The target is a DUF1508 domain-containing protein from Actinomycetota, with the sequence: MSGPRFVLVSGVLASGARRTSWPDRSGLAGEPGSGGRWVAWRLLGRNNHELGRSAVVFPTAEHVVDDVTSVRAGADDLTVAVLADGLQAEWRWRLLLDGRVVAVSSRSYLRQRECHYSASMFRQALPASTVPVVVTGPAELPR

Its binding site combines an arginine-bearing β-sheet surface, neighbouring loops and a largely nonpolar C-terminal tail. The starting design is a 70-residue minibinder of three helices: QLETDYTAEELERFLELLKKLKKENPDNNDLASNYAVNAFDPDGDMTWDQLIELTKRAIEQARKEEAEEQ

Predicted complex (target, then binder):
């Protein structure tokens, strides 16, 4: 695996206290599916460095694949918003497609130029990216 | 202080899968990171050994929590 790839992240809310560290902030979380199951995506680059992540969670893997397909197809139409993280004096980015936030930075950055560079790395990775890699999570294994 | 929303039984089955995948793919830490991101959403990449150790610790924590609920 040498190129950029989308990877699914999944969990089940009904199983307890699982909290996503990013999609559940500031009202960006989506709606879980049947049985409290949620799915989201991460874009990984070289050496498994996370380049960015989905702005929301989805009820199914099919919704995530559709979202990834839309992001990849709309790559040339993405716009970048670099935002100050108020009290922390740090920066984060988000990408918009047709006025909808579709991707967000994995972390905050101490310097605005680092944040812009991170967003550019995400955008530059999209043409070479592959479809989501589907793996089996602990809750999906047969008994 | 590892927090998971999986049962000890689920994690034990996952551990057995990870051991098989490591045996079949010993040098493929990209694959290890795919499984780690899916299950635990960690802040960085992981080798097979790191993921297996993380899973073992998650099993211990899940067993403790399940025993306290009994």
């Amino acid at each position: 695996m040498s190129g950029p790839r989308f990877v699914l992240v999944s969990g089940v809310l009904a199983s307890g206290a699982r909290r996503t560290s990013w999609p559940d902030r500031s009202g960006l979380a989506g709606e879980p599916g049947s049985g409290g199951r949620w799915v989201a995506w991460r874009l990984l680059g070289r050496n498994n460095h996370e380049l960015g992540r989905s702005a929301v969670v989805f009820p199914t893997a099919e919704h995530v694949v559709d979202d990834v397909t839309s992001v990849r197809a709309g790559a040339d139409d993405l716009t970048v918003a670099v935002l100050a993280d108020g009290l922390q004096a740090e920066w984060r980015w988000r990408l918009l497609l047709d006025g909808r936030v579709v991707a967000v930075s994995s972390r905050s950055y101490l310097r605005q130029r680092e944040c812009h560079y991170s967003a550019s790395m995400f955008r530059q990775a999209l043409p070479a990216s592959t479809v989501p890699v589907v793996v089996t999570g602990p809750a999906e294994l047969p008994r | 202080q590892l927090e998971t929303d999986y049962t000890a039984e689920e994690l034990e089955r996952f551990l057995e899968l990870l051991k098989k995948l490591k045996k079949e793919n010993p040098d493929n830490n990209d694959l290890a990171s795919n499984y780690a991101v899916n299950a635990f959403d960690p802040d960085g990449d992981m080798t097979w050994d790191q993921l297996i150790e993380l899973t073992k610790r998650a099993i211990e924590q899940a067993r403790k929590e399940e025993a306290e609920e009994q």

Binder helix 1 lies against the tail around target P138 and L141, helix 2 crosses the strand carrying target R5 to S10, and the following loop faces target R42 and R53. Each variant derives from the parent sequence, the best design so far. All structures and outcomes described here are computational predictions, untested by experiment.

## Variant 1: D5S, F14W

In terms of predicted binding, D5S with F14W is a step backward from the parent sequence. Binder F14 rests on target P138 and L141, whereas D5 only grazes the target. The variant has no reliable bound structure; the larger indole may fit the tail poorly, although neither replacement is isolated.

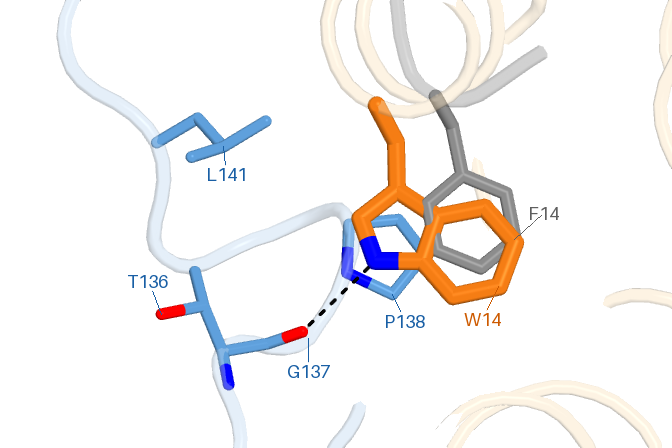
Binder F14W, old side chain in gray and new in orange, with target T136, G137, P138 and L141 in blue. These views use one predicted model apiece and draw its polar contacts as dashes; only those that persist from model to model count as bonds in the text.

## Variant 2: N38T, A39E

N38T with A39E leaves the binder's modelled hold far looser. In helix 2, N38 hydrogen-bonds to target S10 and the L8 backbone, while A39 sits against target P138. No convincing complex emerges, perhaps because threonine cannot reach those partners or glutamate crowds a nonpolar contact.

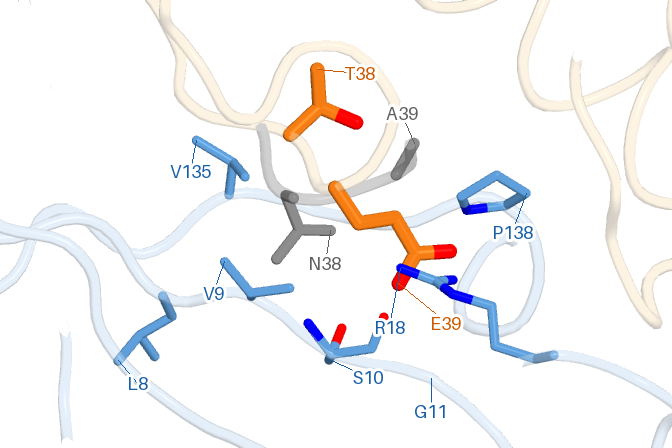
N38T and A39E, overlaid on the parent's pose, near target L8, S10, V135 and P138.

## Variant 3: E3V, T4V, V37I

Following E3V, T4V and V37I, predicted binding is enhanced, and this becomes the parent sequence. In helix 2, I37 keeps valine's contact with target V7 and adds R42 and L44, plausibly covering more of the sheet. Binder V3 makes no lasting contact and V4 merely brushes target R18, but their contributions cannot be excluded.

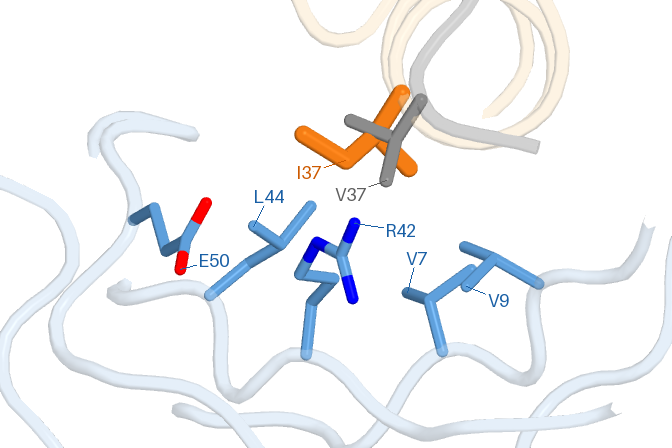
V37I with target V7, R42 and L44.

## Variant 4: F14V, D30Y

With F14V and D30Y, the binder is expected to bind far less readily. The parent's F14 covers target G137, P138 and L141, and its D30, in helix 2, hydrogen-bonds to target S2 and N48. The variant cannot be placed reliably; valine probably covers less of the tail, and tyrosine may be too bulky for the polar site.

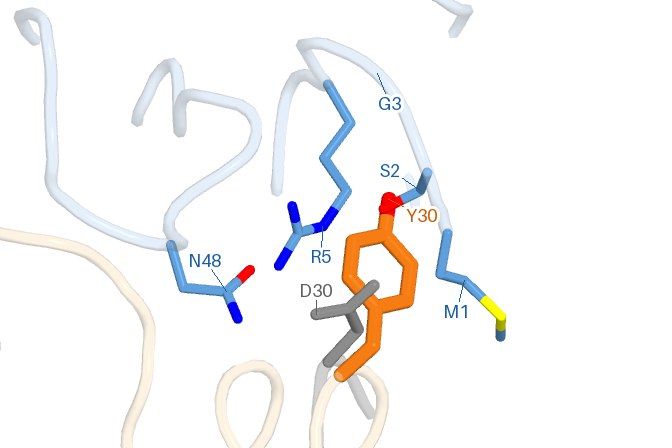
D30Y, overlaid on the parent's pose, near target S2, R5 and N48.

## Variant 5: E10R, A62G

It would seem that E10R with A62G leaves predicted affinity much lower. Binder E10 forms a salt bridge with target R19 and lies against P138 and A139, while binder A62 scarcely reaches the target. The binding mode becomes uncertain. Charge reversal could introduce repulsion, and glycine could weaken helix 3.

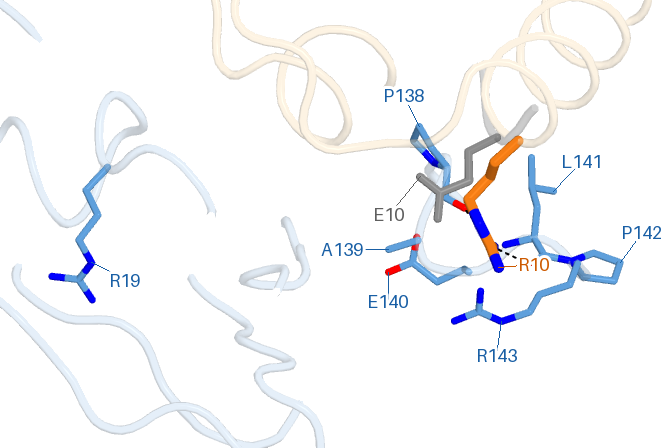
E10R with target R19, P138, A139 and R143.

## Variant 6: L17Y, N34Q, Y35H, P42I

In this model, L17Y, N34Q, Y35H and P42I together appear to improve binding, and all are carried forward. Binder Y17 retains leucine's contact with target L141 and extends to T136, which the smaller binder H35 gives up while staying on target V135. Binder Q34 exchanges a hydrogen bond to target R5 for packing. Binder I42 has no stable contact, but neighbouring D43 now engages target H49 and E50, suggesting that removing proline lets the loop settle differently.

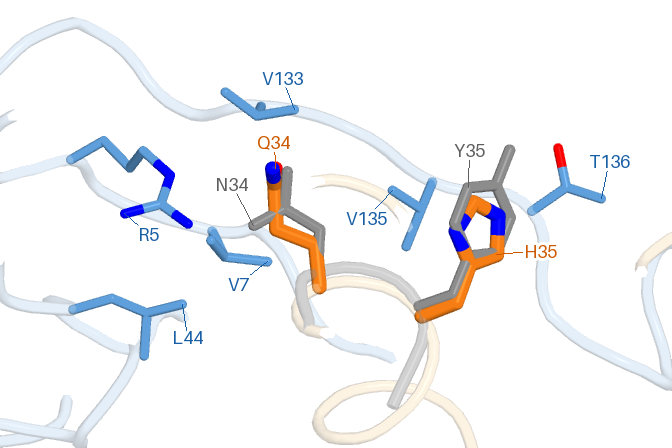
N34Q and Y35H with target R5, V7, V135 and T136.

## Variant 7: F14Y, A67E

In terms of predicted binding, F14Y with A67E is neither a gain nor a loss, so the parent sequence stays. Binder Y14 meets target G137, P138 and L141 as phenylalanine does, suggesting that their shared ring is what matters. Binder position 67, in helix 3, has no persistent contact either way.

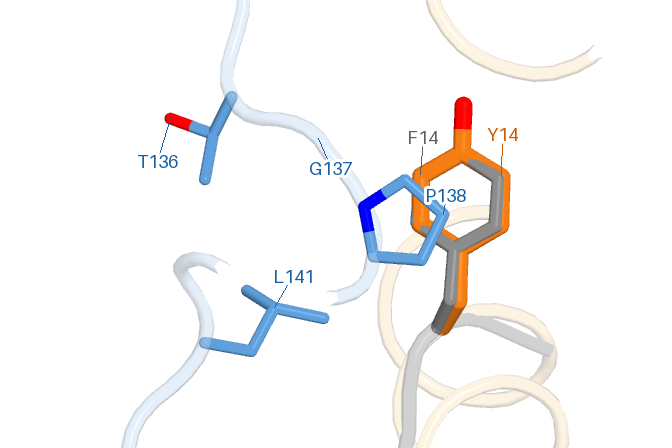
F14Y with target G137, P138 and L141.

## Variant 8: E10N, R13T, D41W

E10N, R13T and D41W leave the computed hold far looser. In the parent, E10 pairs with target R18, binder R13 lies against target R143, and binder D41 bridges target R42 and R53. No dependable complex is obtained, plausibly because both carboxylates disappear and tryptophan adds bulk beside the arginine pair.

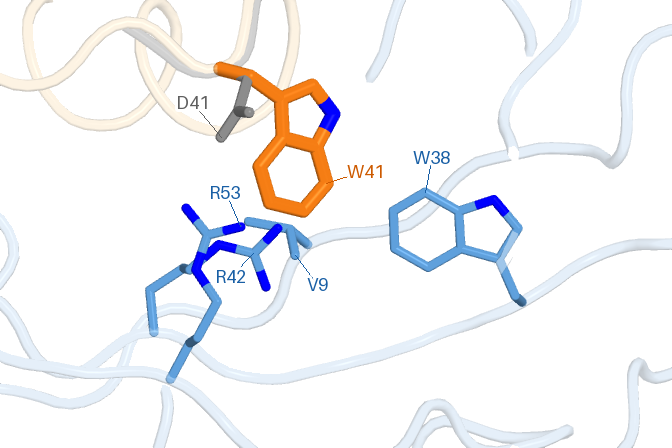
D41W, overlaid on the parent's pose, near target V9, R42 and R53.

## Variant 9: D30T, G44L

Following D30T and G44L, predicted binding is sharply reduced. Both original residues hydrogen-bond to target N48, the loop glycine through its backbone, and binder D30 also bonds to target S2. The variant's placement is unresolved. Threonine may not reproduce the carboxylate's bonds, and leucine may disfavor a loop shape that glycine allows.

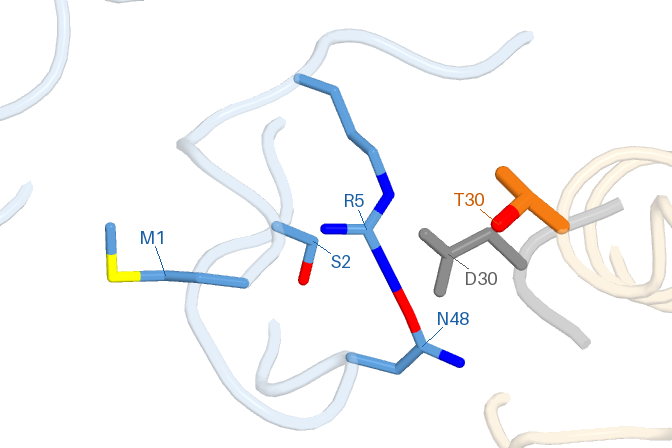
D30T with target S2, R5 and N48.

## Variant 10: Y17S, I37R

With Y17S and I37R, the binder is predicted to bind much less readily. Binder Y17 covers target T136 and L141, and binder I37 touches target L44. The variant finds no clear docking position. Serine presumably sacrifices packing, while arginine brings positive charge near target R42.

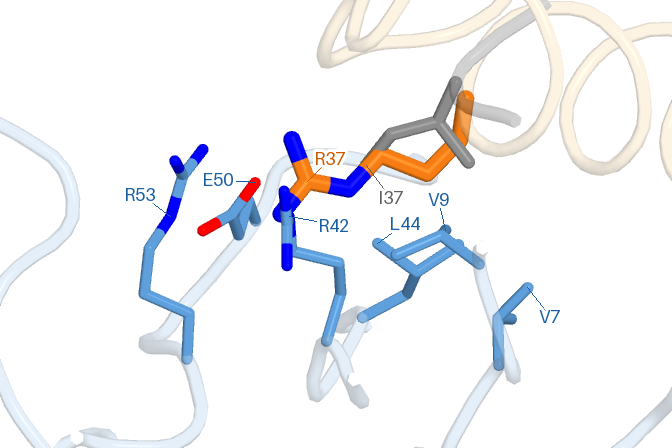
I37R, overlaid on the parent's pose, near target R42, L44 and R53.

## Variant 11: V4I, D45K

It would seem that V4I with D45K leaves computed affinity far lower. Binder I4 only skims target R18. In the loop after helix 2, K45 still touches target N47 but loses aspartate's hydrogen bond to N48 and the backbone bond to N47. A less secure loop is a plausible cause, though these contacts hardly explain so large a decline.

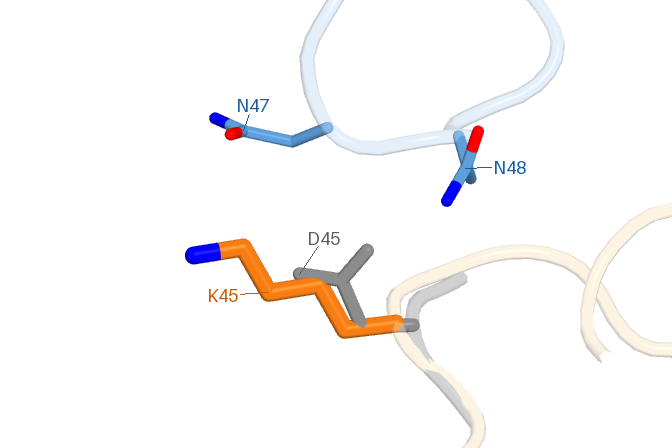
D45K with target N47 and N48.

## Variant 12: E10M, R13D, Y17L, E69W

In this model, E10M, R13D, Y17L and E69W appear to leave the binder worse at binding. Binder D13 turns a like-charge approach to target R143 into a salt bridge. However, binder M10 loses the bridge to target R18, and binder L17 loses target L141; binder W69 remains unengaged. The new charge pair apparently cannot offset the losses.

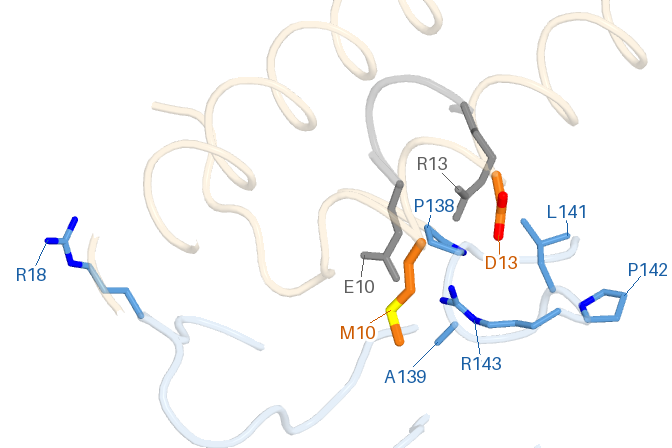
E10M and R13D with target R18, P138 and R143.

## Variant 13: E10W, E69T

In terms of modelled binding, E10W with E69T is a step backward. Binder W10 leaves glutamate's partners, target R18, P138 and A139, for L141 and R143, and binder L11 loses target P138. Since binder position 69 stays out of steady contact, disturbed seating of helix 1 is the likelier explanation.

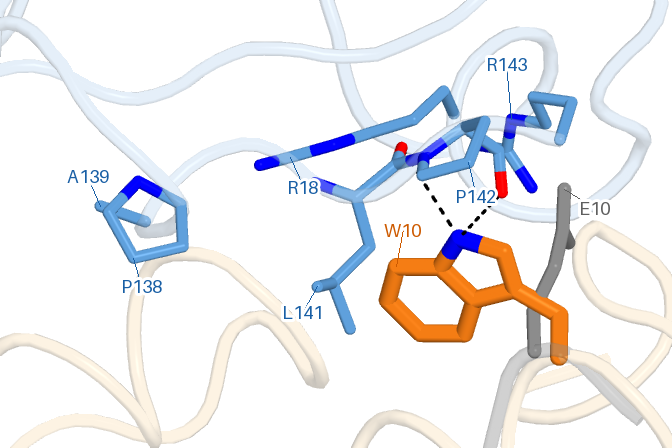
E10W with target R18, P138, L141 and R143.

## Variant 14: F14K, G44P

F14K with G44P leaves the predicted hold much looser. No bound arrangement is well supported. Lysine would put charge where binder F14 covers target P138 and L141, while proline, rigid and lacking an amide hydrogen, could disrupt the backbone bond between binder G44 and target N48.

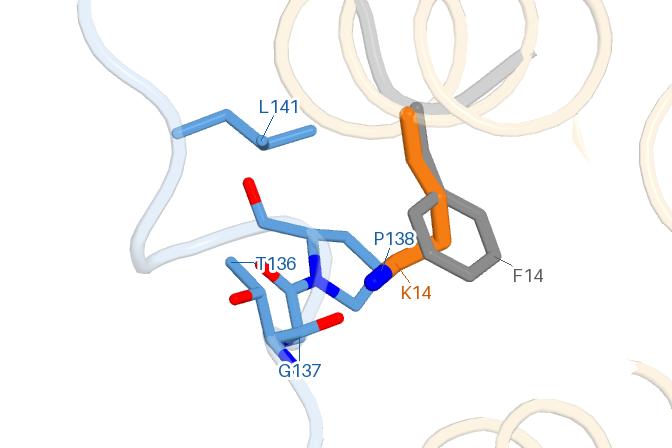
F14K, overlaid on the parent's pose, near target G137, P138 and L141.

## Variant 15: F14M, I37Y, N38Y

Following F14M, I37Y and N38Y, modelled binding is greatly reduced. In the parent, I37 meets target L44, and binder N38 contacts target V9, V135 and the S10 backbone. The new contacts cannot be assigned confidently, but two tyrosines may crowd helix 2 off the sheet, while methionine removes the ring lying on the tail.

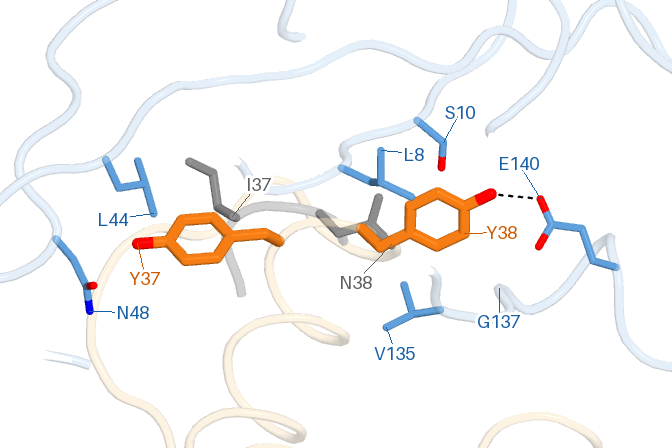
I37Y and N38Y with target L8, S10, L44 and V135.

## Variant 16: E10K, D41N

With E10K and D41N, the binder is expected to bind far less readily. The original acids form salt bridges with target R18 and with target R42 and R53, respectively, and the variant yields no trustworthy complex. Asparagine nearly preserves aspartate's shape, so charge is the likely issue, at either or both positions.

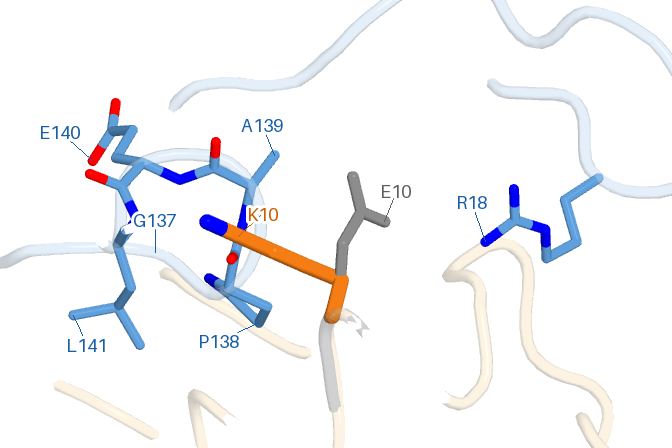
E10K, overlaid on the parent's pose, near target R18, P138 and A139.

## Variant 17: E65A, E69D

It would seem that E65A with E69D leaves predicted affinity about where it was, and the parent sequence is kept. Neither helix 3 position contacts the target consistently before or after replacement, which probably explains the tolerance.

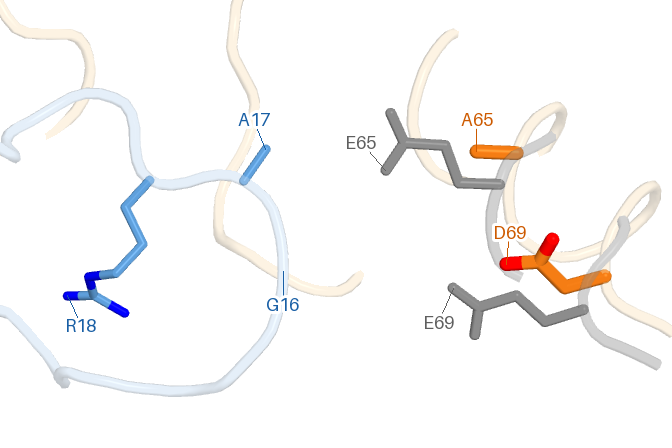
E65A and E69D with target G16, A17 and R18.

## Variant 18: Q34D, I37V

In this model, Q34D with I37V appears to leave the binder better at binding, and both are retained. Binder D34 converts packing against target R5 into a salt bridge while still touching V7. Binder V37 meets target R42 as well as L44. The added charge pair is a plausible source of the gain, although the two replacements are not separated.

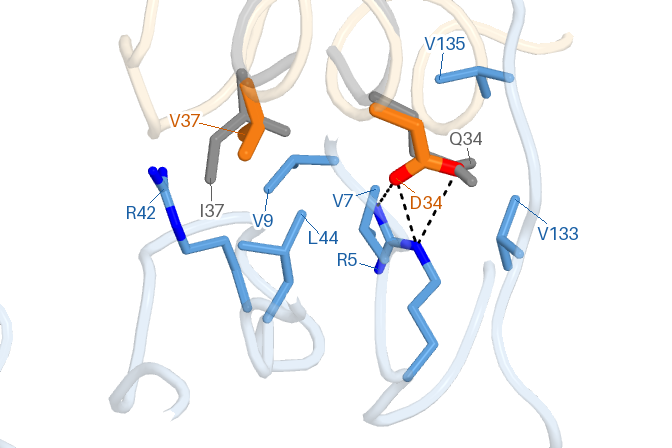
Q34D and I37V with target R5, V7, R42 and L44.

## The resulting interface

Variant 18 is the best design overall, with predicted binding far better than that of the start. It carries E3V, T4V, L17Y, N34D, Y35H and P42I: QLVVDYTAEELERFLEYLKKLKKENPDNNDLASDHAVNAFDIDGDMTWDQLIELTKRAIEQARKEEAEEQ

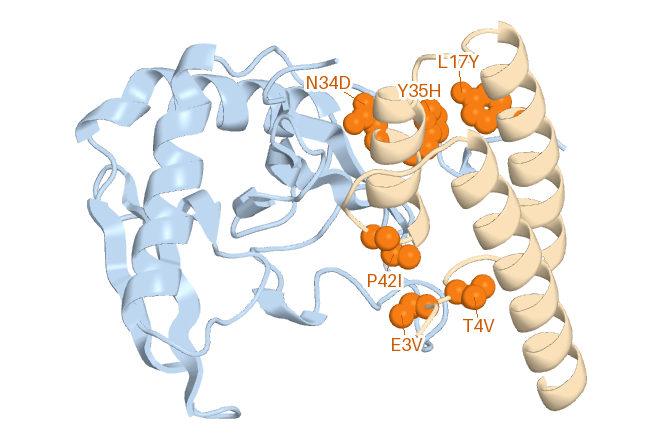
The final complex, with the target pale blue, the binder pale orange and side chains that differ from the start as orange spheres.

Because every variant combines replacements, preferences at single positions remain inferences. Against the target's tail, the predictions favor phenylalanine or tyrosine at binder position 14 and tyrosine at 17, supported by binder L11 and a small A39. Against the sheet, they favor valine or isoleucine at binder position 37 and a compact, hydrogen-bonding asparagine at 38.

Around this packing, the predictions favor acids: binder E10 for target R18 or R19, binder D34 for target R5, and binder D41 for target R42 and R53. Binder D30, G44 and D45 complete the interface with hydrogen bonds to target N48. Positions 65, 67 and 69 in helix 3 appear tolerant. The changes to avoid, on these predictions, are positive charge at binder positions 10, 14, 37 and 45, loss of the acids at 10, 30 and 41, bulky rings at 37 and 38, and replacement of the glycine at 44.